The surface that the binder covered on SpoIIID, a bacterial transcriptional regulator of sporulation, was largely helical, with aromatic side chains lying among polar and charged ones. The binder was a miniprotein of 80 residues that met it with two helices. All structures described here were computed, as was every verdict on whether a change improved binding, and none was measured.

Target sequence: MQDYIEQRVVEIGKYILATRATVRQVARFFGVSKSTVHKDVTDRLPRINQKMAKEVKKVLEHNKAERHLRGGEATRQKFLRLRQKST

Starting binder: QPLISEDELDEMMDAEFRPERDALRARFEELTELANAGDPEAAEELRALIKEAYEFQKSINRKEDVLREEIREAQERARQ

Predicted starting complex, target first:
């Protein structure tokens, strides 16, 4: 049981670093809840590999910031295109 | 009164992409085991799979953005 959890936590970390996946995407990919992913990378991963945990945190913060920026202008442009298309 | 809750949207997105996601996960797990055992071909295939996974996740994000806008428009129309 302990080895399984540690293995999952490390694999989640490696996957995030390699793919830039969001917490939601990771949860779906590994078949666990978003809460479990968050706990794995925030609480468990630092205890296993602190260096990896810091890099994963950078990716997740970048994803959060990027979603904010993308949501503004991109969403407005998509909205305008969809209105013309969906008569 | 949203036409679709966040949970319902999540399930719609999951159901649409689940077959491809499950296939990618299975390949990821297999190639990761082989690469950890020292198989150099598996390590190279894993790099290619990562590129596929990245493109897959981008397509999910694009589809979700479009769907959220359609839902928002439908909600505004329903309020008139």
């Amino acid at each position: 049981m302990q080895d399984y959890i540690e293995q999952r936590v490390v694999e989640i970390g490696k996957y995030i670093l390699a793919t830039r996946a969001t917490v939601r995407q990771v949860a779906r990919f590994f078949g666990v809840s978003k809460s479990t992913v968050h706990k794995d990378v925030t609480d468990r991963l630092p205890r296993i590999n602190q260096k990896m945990a810091k890099e994963v945190k950078k990716v997740l913060e970048h994803n959060k910031a990027e979603r904010h920026l993308r949501g503004g202008e991109a969403t407005r442009q998509k909205f305008l295109r969809l209105r013309q298309k969906s008569t | 009164q949203p036409l679709i809750s966040e949970d319902e949207l999540d399930e719609m997105m999951d159901a649409e992409f689940r077959p491809e996601r499950d296939a990618l996960r299975a390949r990821f797990e297999e190639l990761t085991e082989l690469a950890n055992a020292g198989d150099p071909e598996a390590a190279e295939e894993l790099r290619a799979l990562i590129k596929e996974a990245y493109e897959f996740q981008k397509s999910i994000n694009r589809k979700e953005d479009v769907l959220r806008e359609e839902i928002r428009e439908a909600q505004e129309r329903a309020r008139q």

At the outset, the binder's first helix laid Arg21, Arg25 and Phe28 against target Phe29, the latter two also reaching Phe30, while its Asp14 formed a salt bridge with target Arg28. From the second helix, Ile50 and Tyr54 rested on target Ala18 and Thr19, and Gln57 and Asn61 hydrogen-bonded to target Tyr15 and Gln25, respectively. This was the first lead, and each design was built on the current lead and compared with it. All replacements were in the binder.

The first design changed Glu6 to Asp, Asp10 to Glu and Gln57 to Lys, and predicted binding was weaker. Gln57 had bonded to target Tyr15, and Asp10 had touched target Arg24. Lysine cannot accept a hydrogen bond as an amide can, which may have mattered, but the variant could not be placed reliably on the target.

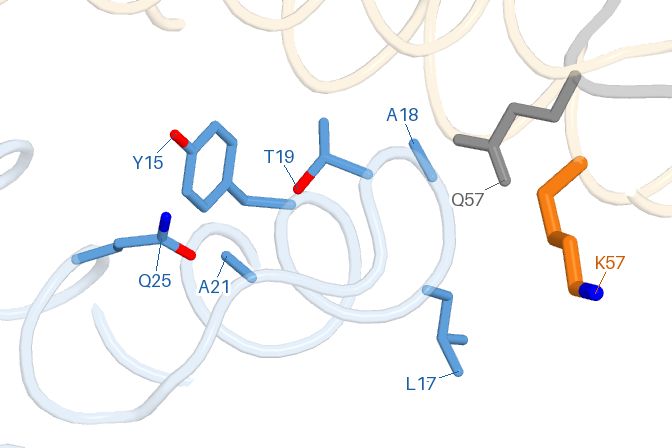
Gln57 to Lys near target Tyr15, Ala21 and Gln25, with the old side chain gray, the new one orange and target residues blue. These views use one predicted model apiece and draw its polar contacts as dashes; the text follows the consensus of the predictions, so the two can differ.

Replacing Arg25 with His alone was predicted to weaken binding. The arginine had lain along target Phe29 and Phe30 and hydrogen-bonded to the backbone of Phe29. The shorter histidine may have offered too little in this setting, although its position remained uncertain.

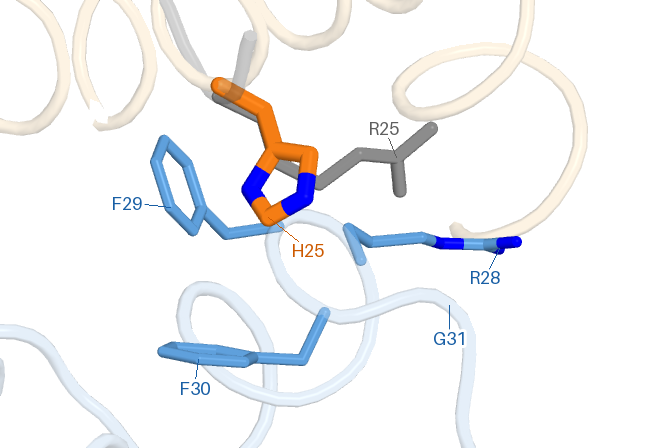
Arg25 to His, overlaid on the earlier pose beside target Phe29 and Phe30.

Asp10 to Glu, Glu29 to Ile and Gln57 to Lys together had a negative predicted effect. Glu29 had made no lasting contact with the target, and the other two replacements repeated those of the first design. With no dependable model of the complex, the cause stayed open.

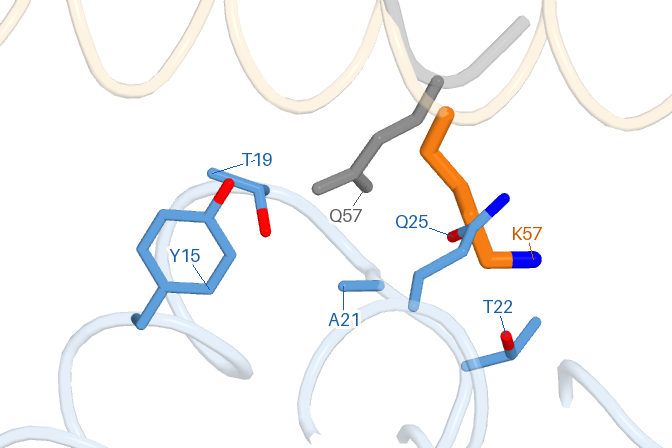
Gln57 to Lys, overlaid on the earlier pose near target Tyr15, Ala21 and Gln25.

With Asp14 to Glu, Ile60 to Leu and Glu73 to Leu, the modelled interaction got weaker. Only Asp14 had engaged the target steadily, through its salt bridge with Arg28. Glutamate keeps the charge but moves it outward, which could disturb such a pair, though no trustworthy pose emerged to show this.

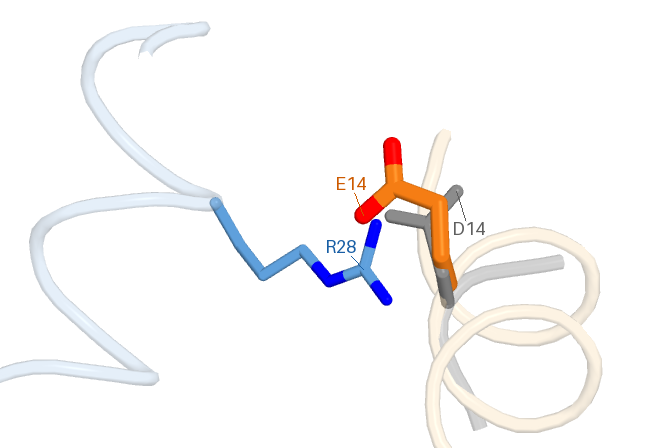
Asp14 to Glu, overlaid on the earlier pose next to target Arg28.

A design combining Asp10 to Gln, Arg21 to Glu and Arg62 to Trp was expected to hurt binding. It removed a negative charge near target Arg24 and shortened and reversed the charge of the side chain that had rested on target Arg28 and Phe29. Arg62 had lain outside the interface. The binding arrangement was again unresolved.

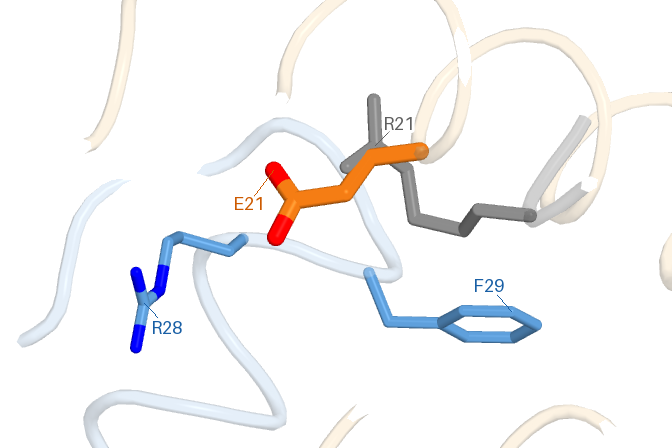
Arg21 to Glu beside target Arg28 and Phe29.

Next came Glu6 to Asp, Ile60 to Thr and Asn61 to Asp, and predicted binding was stronger. Asp61 kept the asparagine's hydrogen bond to target Gln25 and added a salt bridge with Arg28. Thr60 touched and hydrogen-bonded to the same arginine, which isoleucine had not engaged, while position 6 stayed clear of the target. A carboxylate and a hydroxyl both suit a guanidinium group, a plausible basis for the joint gain. The binder also shifted, giving its Arg25 a bond to the backbone of target Phe30 but bringing its Glu29 close to target Glu11. This design became the current lead.

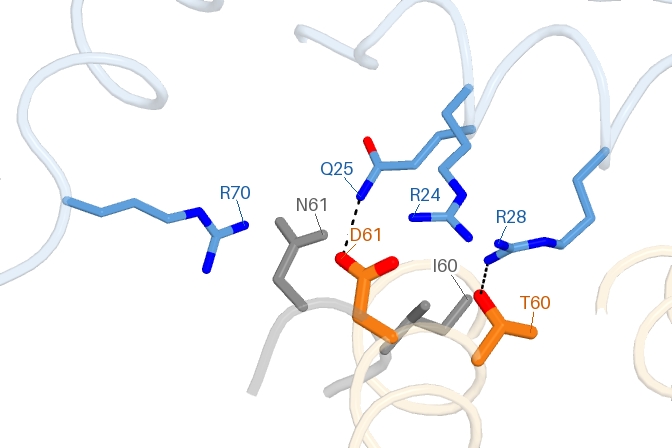
Asn61 to Asp and Ile60 to Thr with target Arg24, Gln25 and Arg28.

Changing Phe56 to His and Arg68 to Val weakened the modelled interaction. Phe56 had rested on target Phe29, a contact the more polar histidine did not keep. Valine removed a positive charge near target Arg24, but any benefit appeared to be outweighed. The binder moved, and Thr60 lost its hold on target Arg28, although Asp10 gained a salt bridge there.

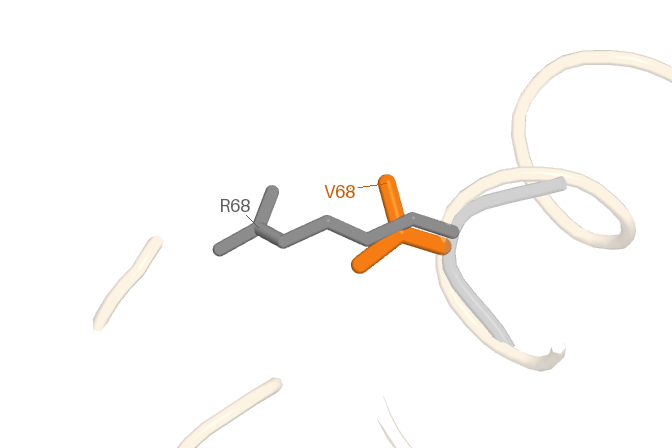
Arg68 to Val, with the old binder overlaid on the new pose and no target residue near enough to be drawn.

For Arg25 to Lys with Phe28 to Leu, the predicted effect was strongly negative. In the current lead, Arg25 bonded to the backbone of target Phe29 and Phe30, and Phe28 lay against target Lys14 and Tyr15. Both replacements traded a broad, flat group for a smaller one, perhaps covering this patch less well, but the variant had no reliable placement.

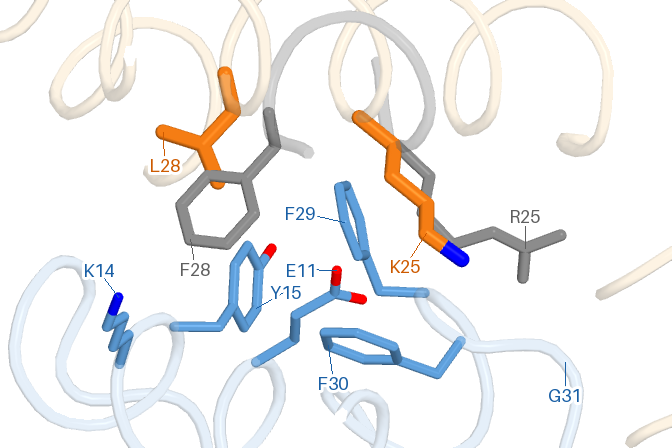
Arg25 to Lys and Phe28 to Leu among target Lys14, Tyr15, Phe29 and Phe30.

Ala53 to Glu, Asp61 to Glu and Arg68 to Phe made predicted binding much weaker. The first put a charge where a methyl group had touched target Tyr15, the second lengthened the acid serving target Gln25 and Arg28, and the third removed the charge near target Arg24. Either of the first two could have been costly, though the complex was too uncertain to tell.

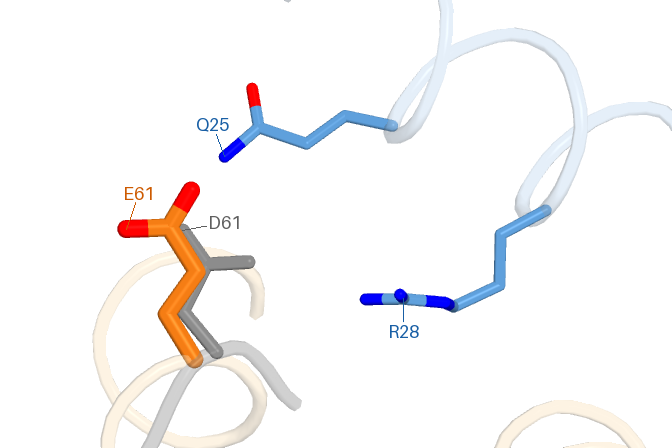
Asp61 to Glu, overlaid on the earlier pose by target Gln25 and Arg28.

Glu29 to Ile, made on its own, was predicted to strengthen binding. The glutamate had pressed against target Glu11, placing like charges together. Isoleucine kept the contact without the charge, so relief of repulsion was the likely explanation. Its earlier appearance had been alongside other replacements and before the shift that brought these residues together. It was carried into the current lead.

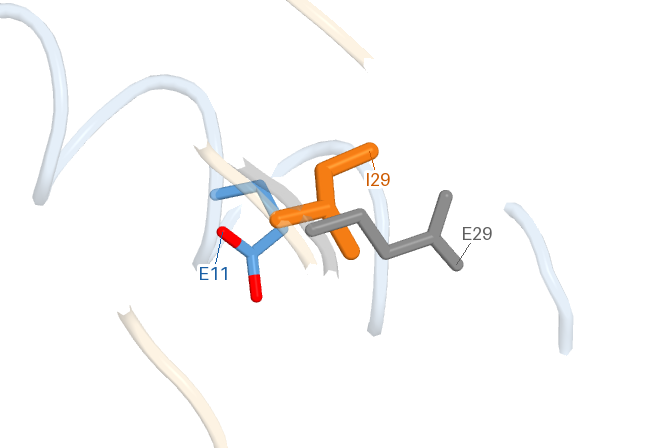
Glu29 to Ile next to target Glu11.

When Asp10 was changed to Glu and Ala53 to Ile, the modelled interaction got stronger. Asp10 had by then lost steady contact with the target, whereas the longer glutamate reached Arg28 to form a salt bridge. Alanine had touched only target Tyr15, and isoleucine spanned both Tyr15 and Phe29, as suits a larger hydrophobic group between aromatic rings. Gln57 lay less closely against Tyr15 but kept its hydrogen bond. Both replacements joined the current lead, their separate contributions unknown.

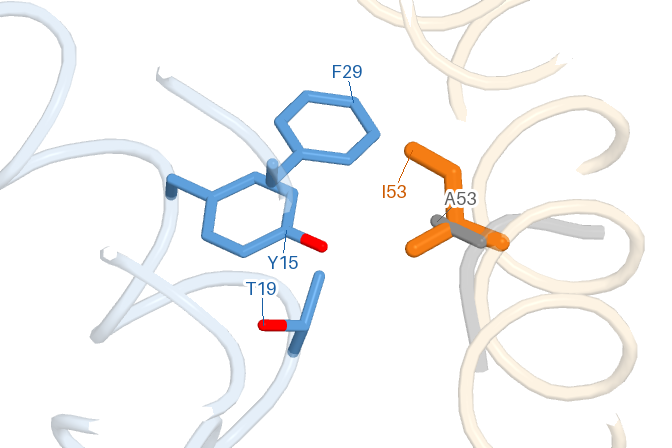
Ala53 to Ile among target Tyr15, Thr19 and Phe29.

The combination of Arg21 to Glu, Phe28 to Tyr and Thr60 to Ser was expected to hurt binding greatly. Glu21 formed a salt bridge with target Arg28 but gave up the arginine's bond to that residue's backbone and its contact with Phe29. Tyr28 stayed on target Tyr15 and Phe29 but left Lys14, and Ser60 grazed target Gln25 where threonine had grazed Arg28. As the binder shifted, Glu10 lost its salt bridge, Leu24 left target Phe29 and Arg25 lost its bond to the Phe30 backbone. One new ion pair apparently could not repay these losses.

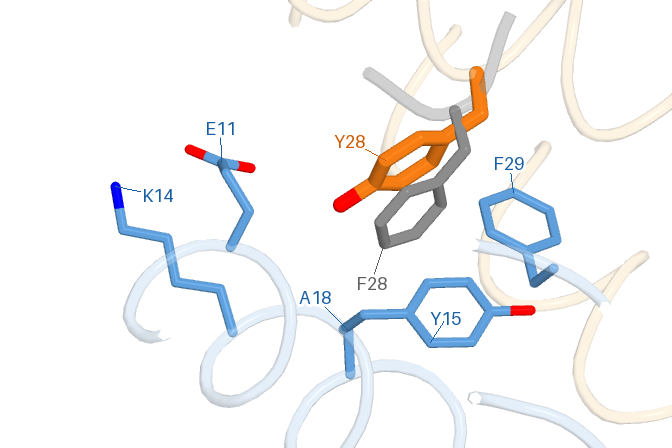
Phe28 to Tyr near target Lys14, Tyr15 and Phe29.

Arg25 to His, Tyr54 to His and Glu55 to Ala had a positive predicted effect. His25 still lay on target Phe29 and Phe30, though without the arginine's backbone bonds. His54 preserved the tyrosine's contact with target Thr19 and added a hydrogen bond to its backbone, while position 55 remained outside the interface. Binder Met13, Ile53 and Glu64 gained contact with target Arg28, Thr19 and Arg24, respectively, and Phe28 left Lys14. Since His25 alone had weakened the starting binder's predicted binding, it may have been merely tolerated here, with the gain arising elsewhere. All three replacements passed into the current lead.

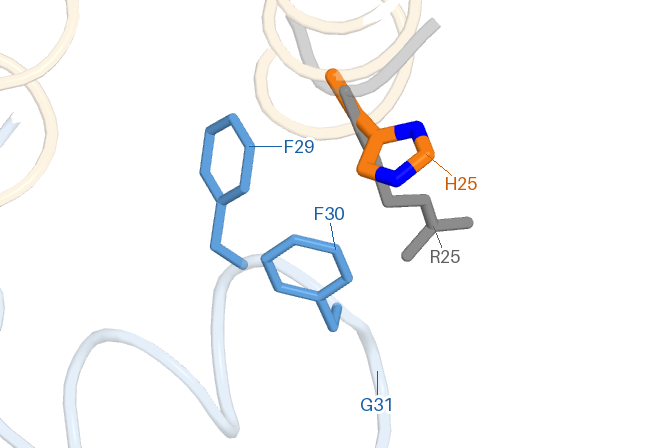
Arg25 to His beside target Phe29, Phe30 and Gly31.

Predicted binding was weaker after changing Met13 to Leu and Gln57 to Lys. The branched leucine only brushed target Arg28, where methionine had made fuller contact. Lys57 remained against target Gln25 but bonded to the backbone of Thr19 instead of to Tyr15. His54 lost its own bond to that backbone, and Glu64 left target Arg24.

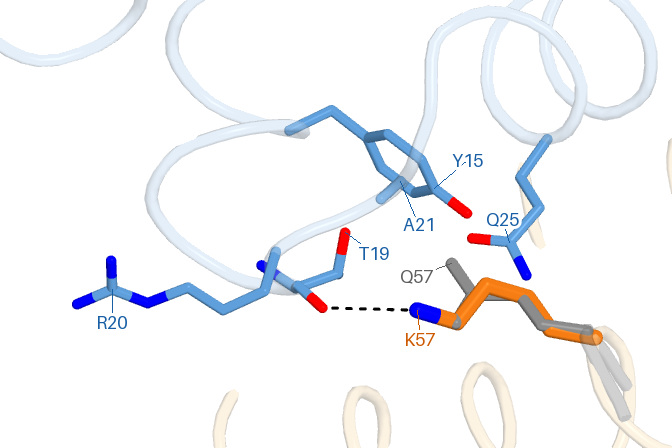
Gln57 to Lys near target Tyr15, Thr19 and Gln25.

Gln57 to Lys was then made alone, and the modelled interaction got weaker. The same exchange of hydrogen bonds occurred, and Met13 and Glu64 lost their contacts with target Arg28 and Arg24. Lysine thus seemed to compete with His54 while abandoning target Tyr15. Loss of the glutamine's bond could also have contributed in the earlier designs that carried this lysine.

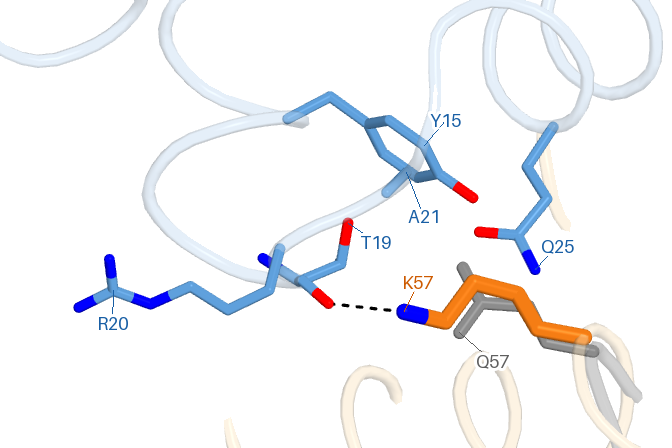
Gln57 to Lys by target Tyr15, Thr19 and Gln25, with the old binder overlaid on the new pose.

Replacing Arg21 with Trp was predicted to weaken binding. The indole lay against target Arg28 and Phe29 but did not reproduce the arginine's hydrogen bond to the Arg28 backbone. The binder shifted, forming salt bridges from Asp7 and Glu10 to target Lys34 and from Asp14 to Arg28, while Glu10 and Met13 left Arg28 and Ile53 left target Thr19. As with Glu21, new ion pairs did not appear to make up for a disturbed fit.

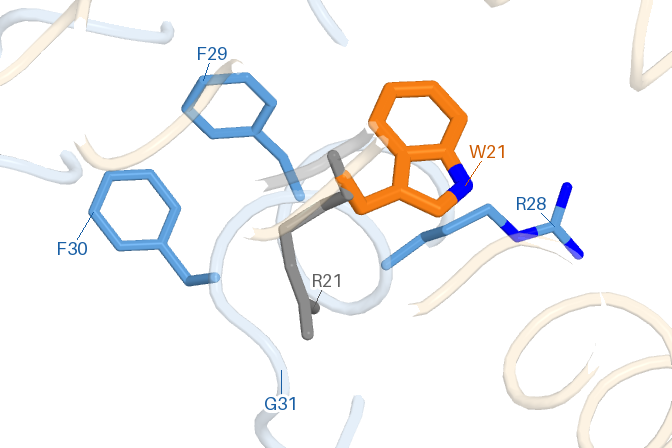
Arg21 to Trp beside target Arg28, Phe29 and Phe30.

The best design overall was the one that introduced His25, His54 and Ala55, having inherited Asp6, Glu10, Ile29, Ile53, Thr60 and Asp61. Its interface was modelled with confidence, and its predicted binding was far stronger than that of the starting binder.

Final binder: QPLISDDELEEMMDAEFRPERDALHARFIELTELANAGDPEAAEELRALIKEIHAFQKSTDRKEDVLREEIREAQERARQ

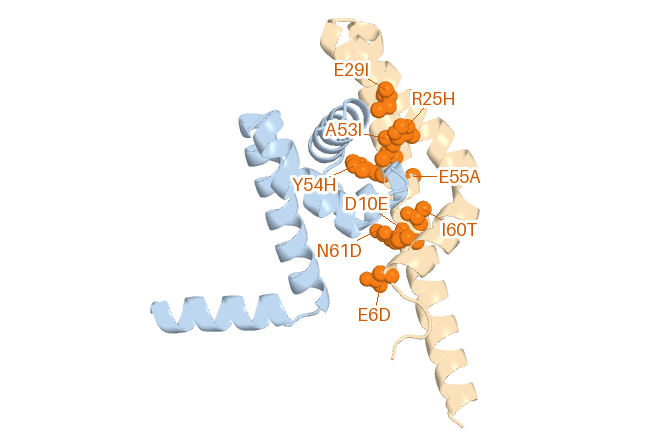
The whole final complex, with the target pale blue, the binder pale orange and side chains that differ from the start as orange spheres.

On this target, the predictions favored covering Tyr15, Phe29 and Phe30 with hydrophobic or flat side chains, supplied by binder Leu24, His25, Phe28, Ile53 and Phe56. They favored acids around target Arg28 and Arg24, at binder positions 10, 61 and 64, with Met13 and Thr60 alongside. Hydrogen bonds ran from binder Arg21 to the Arg28 backbone, from His54 to the Thr19 backbone, from Gln57 to Tyr15 and from Asp61 to Gln25. The clearest preferences, each isolated by a single replacement, were for isoleucine over an acid at position 29 facing target Glu11, glutamine over lysine at 57 and arginine over tryptophan at 21. More tentatively, because they came from combined replacements, the predictions argued against an acid at 21 or 53, a longer acid at 61, and giving up either Phe28 or Phe56.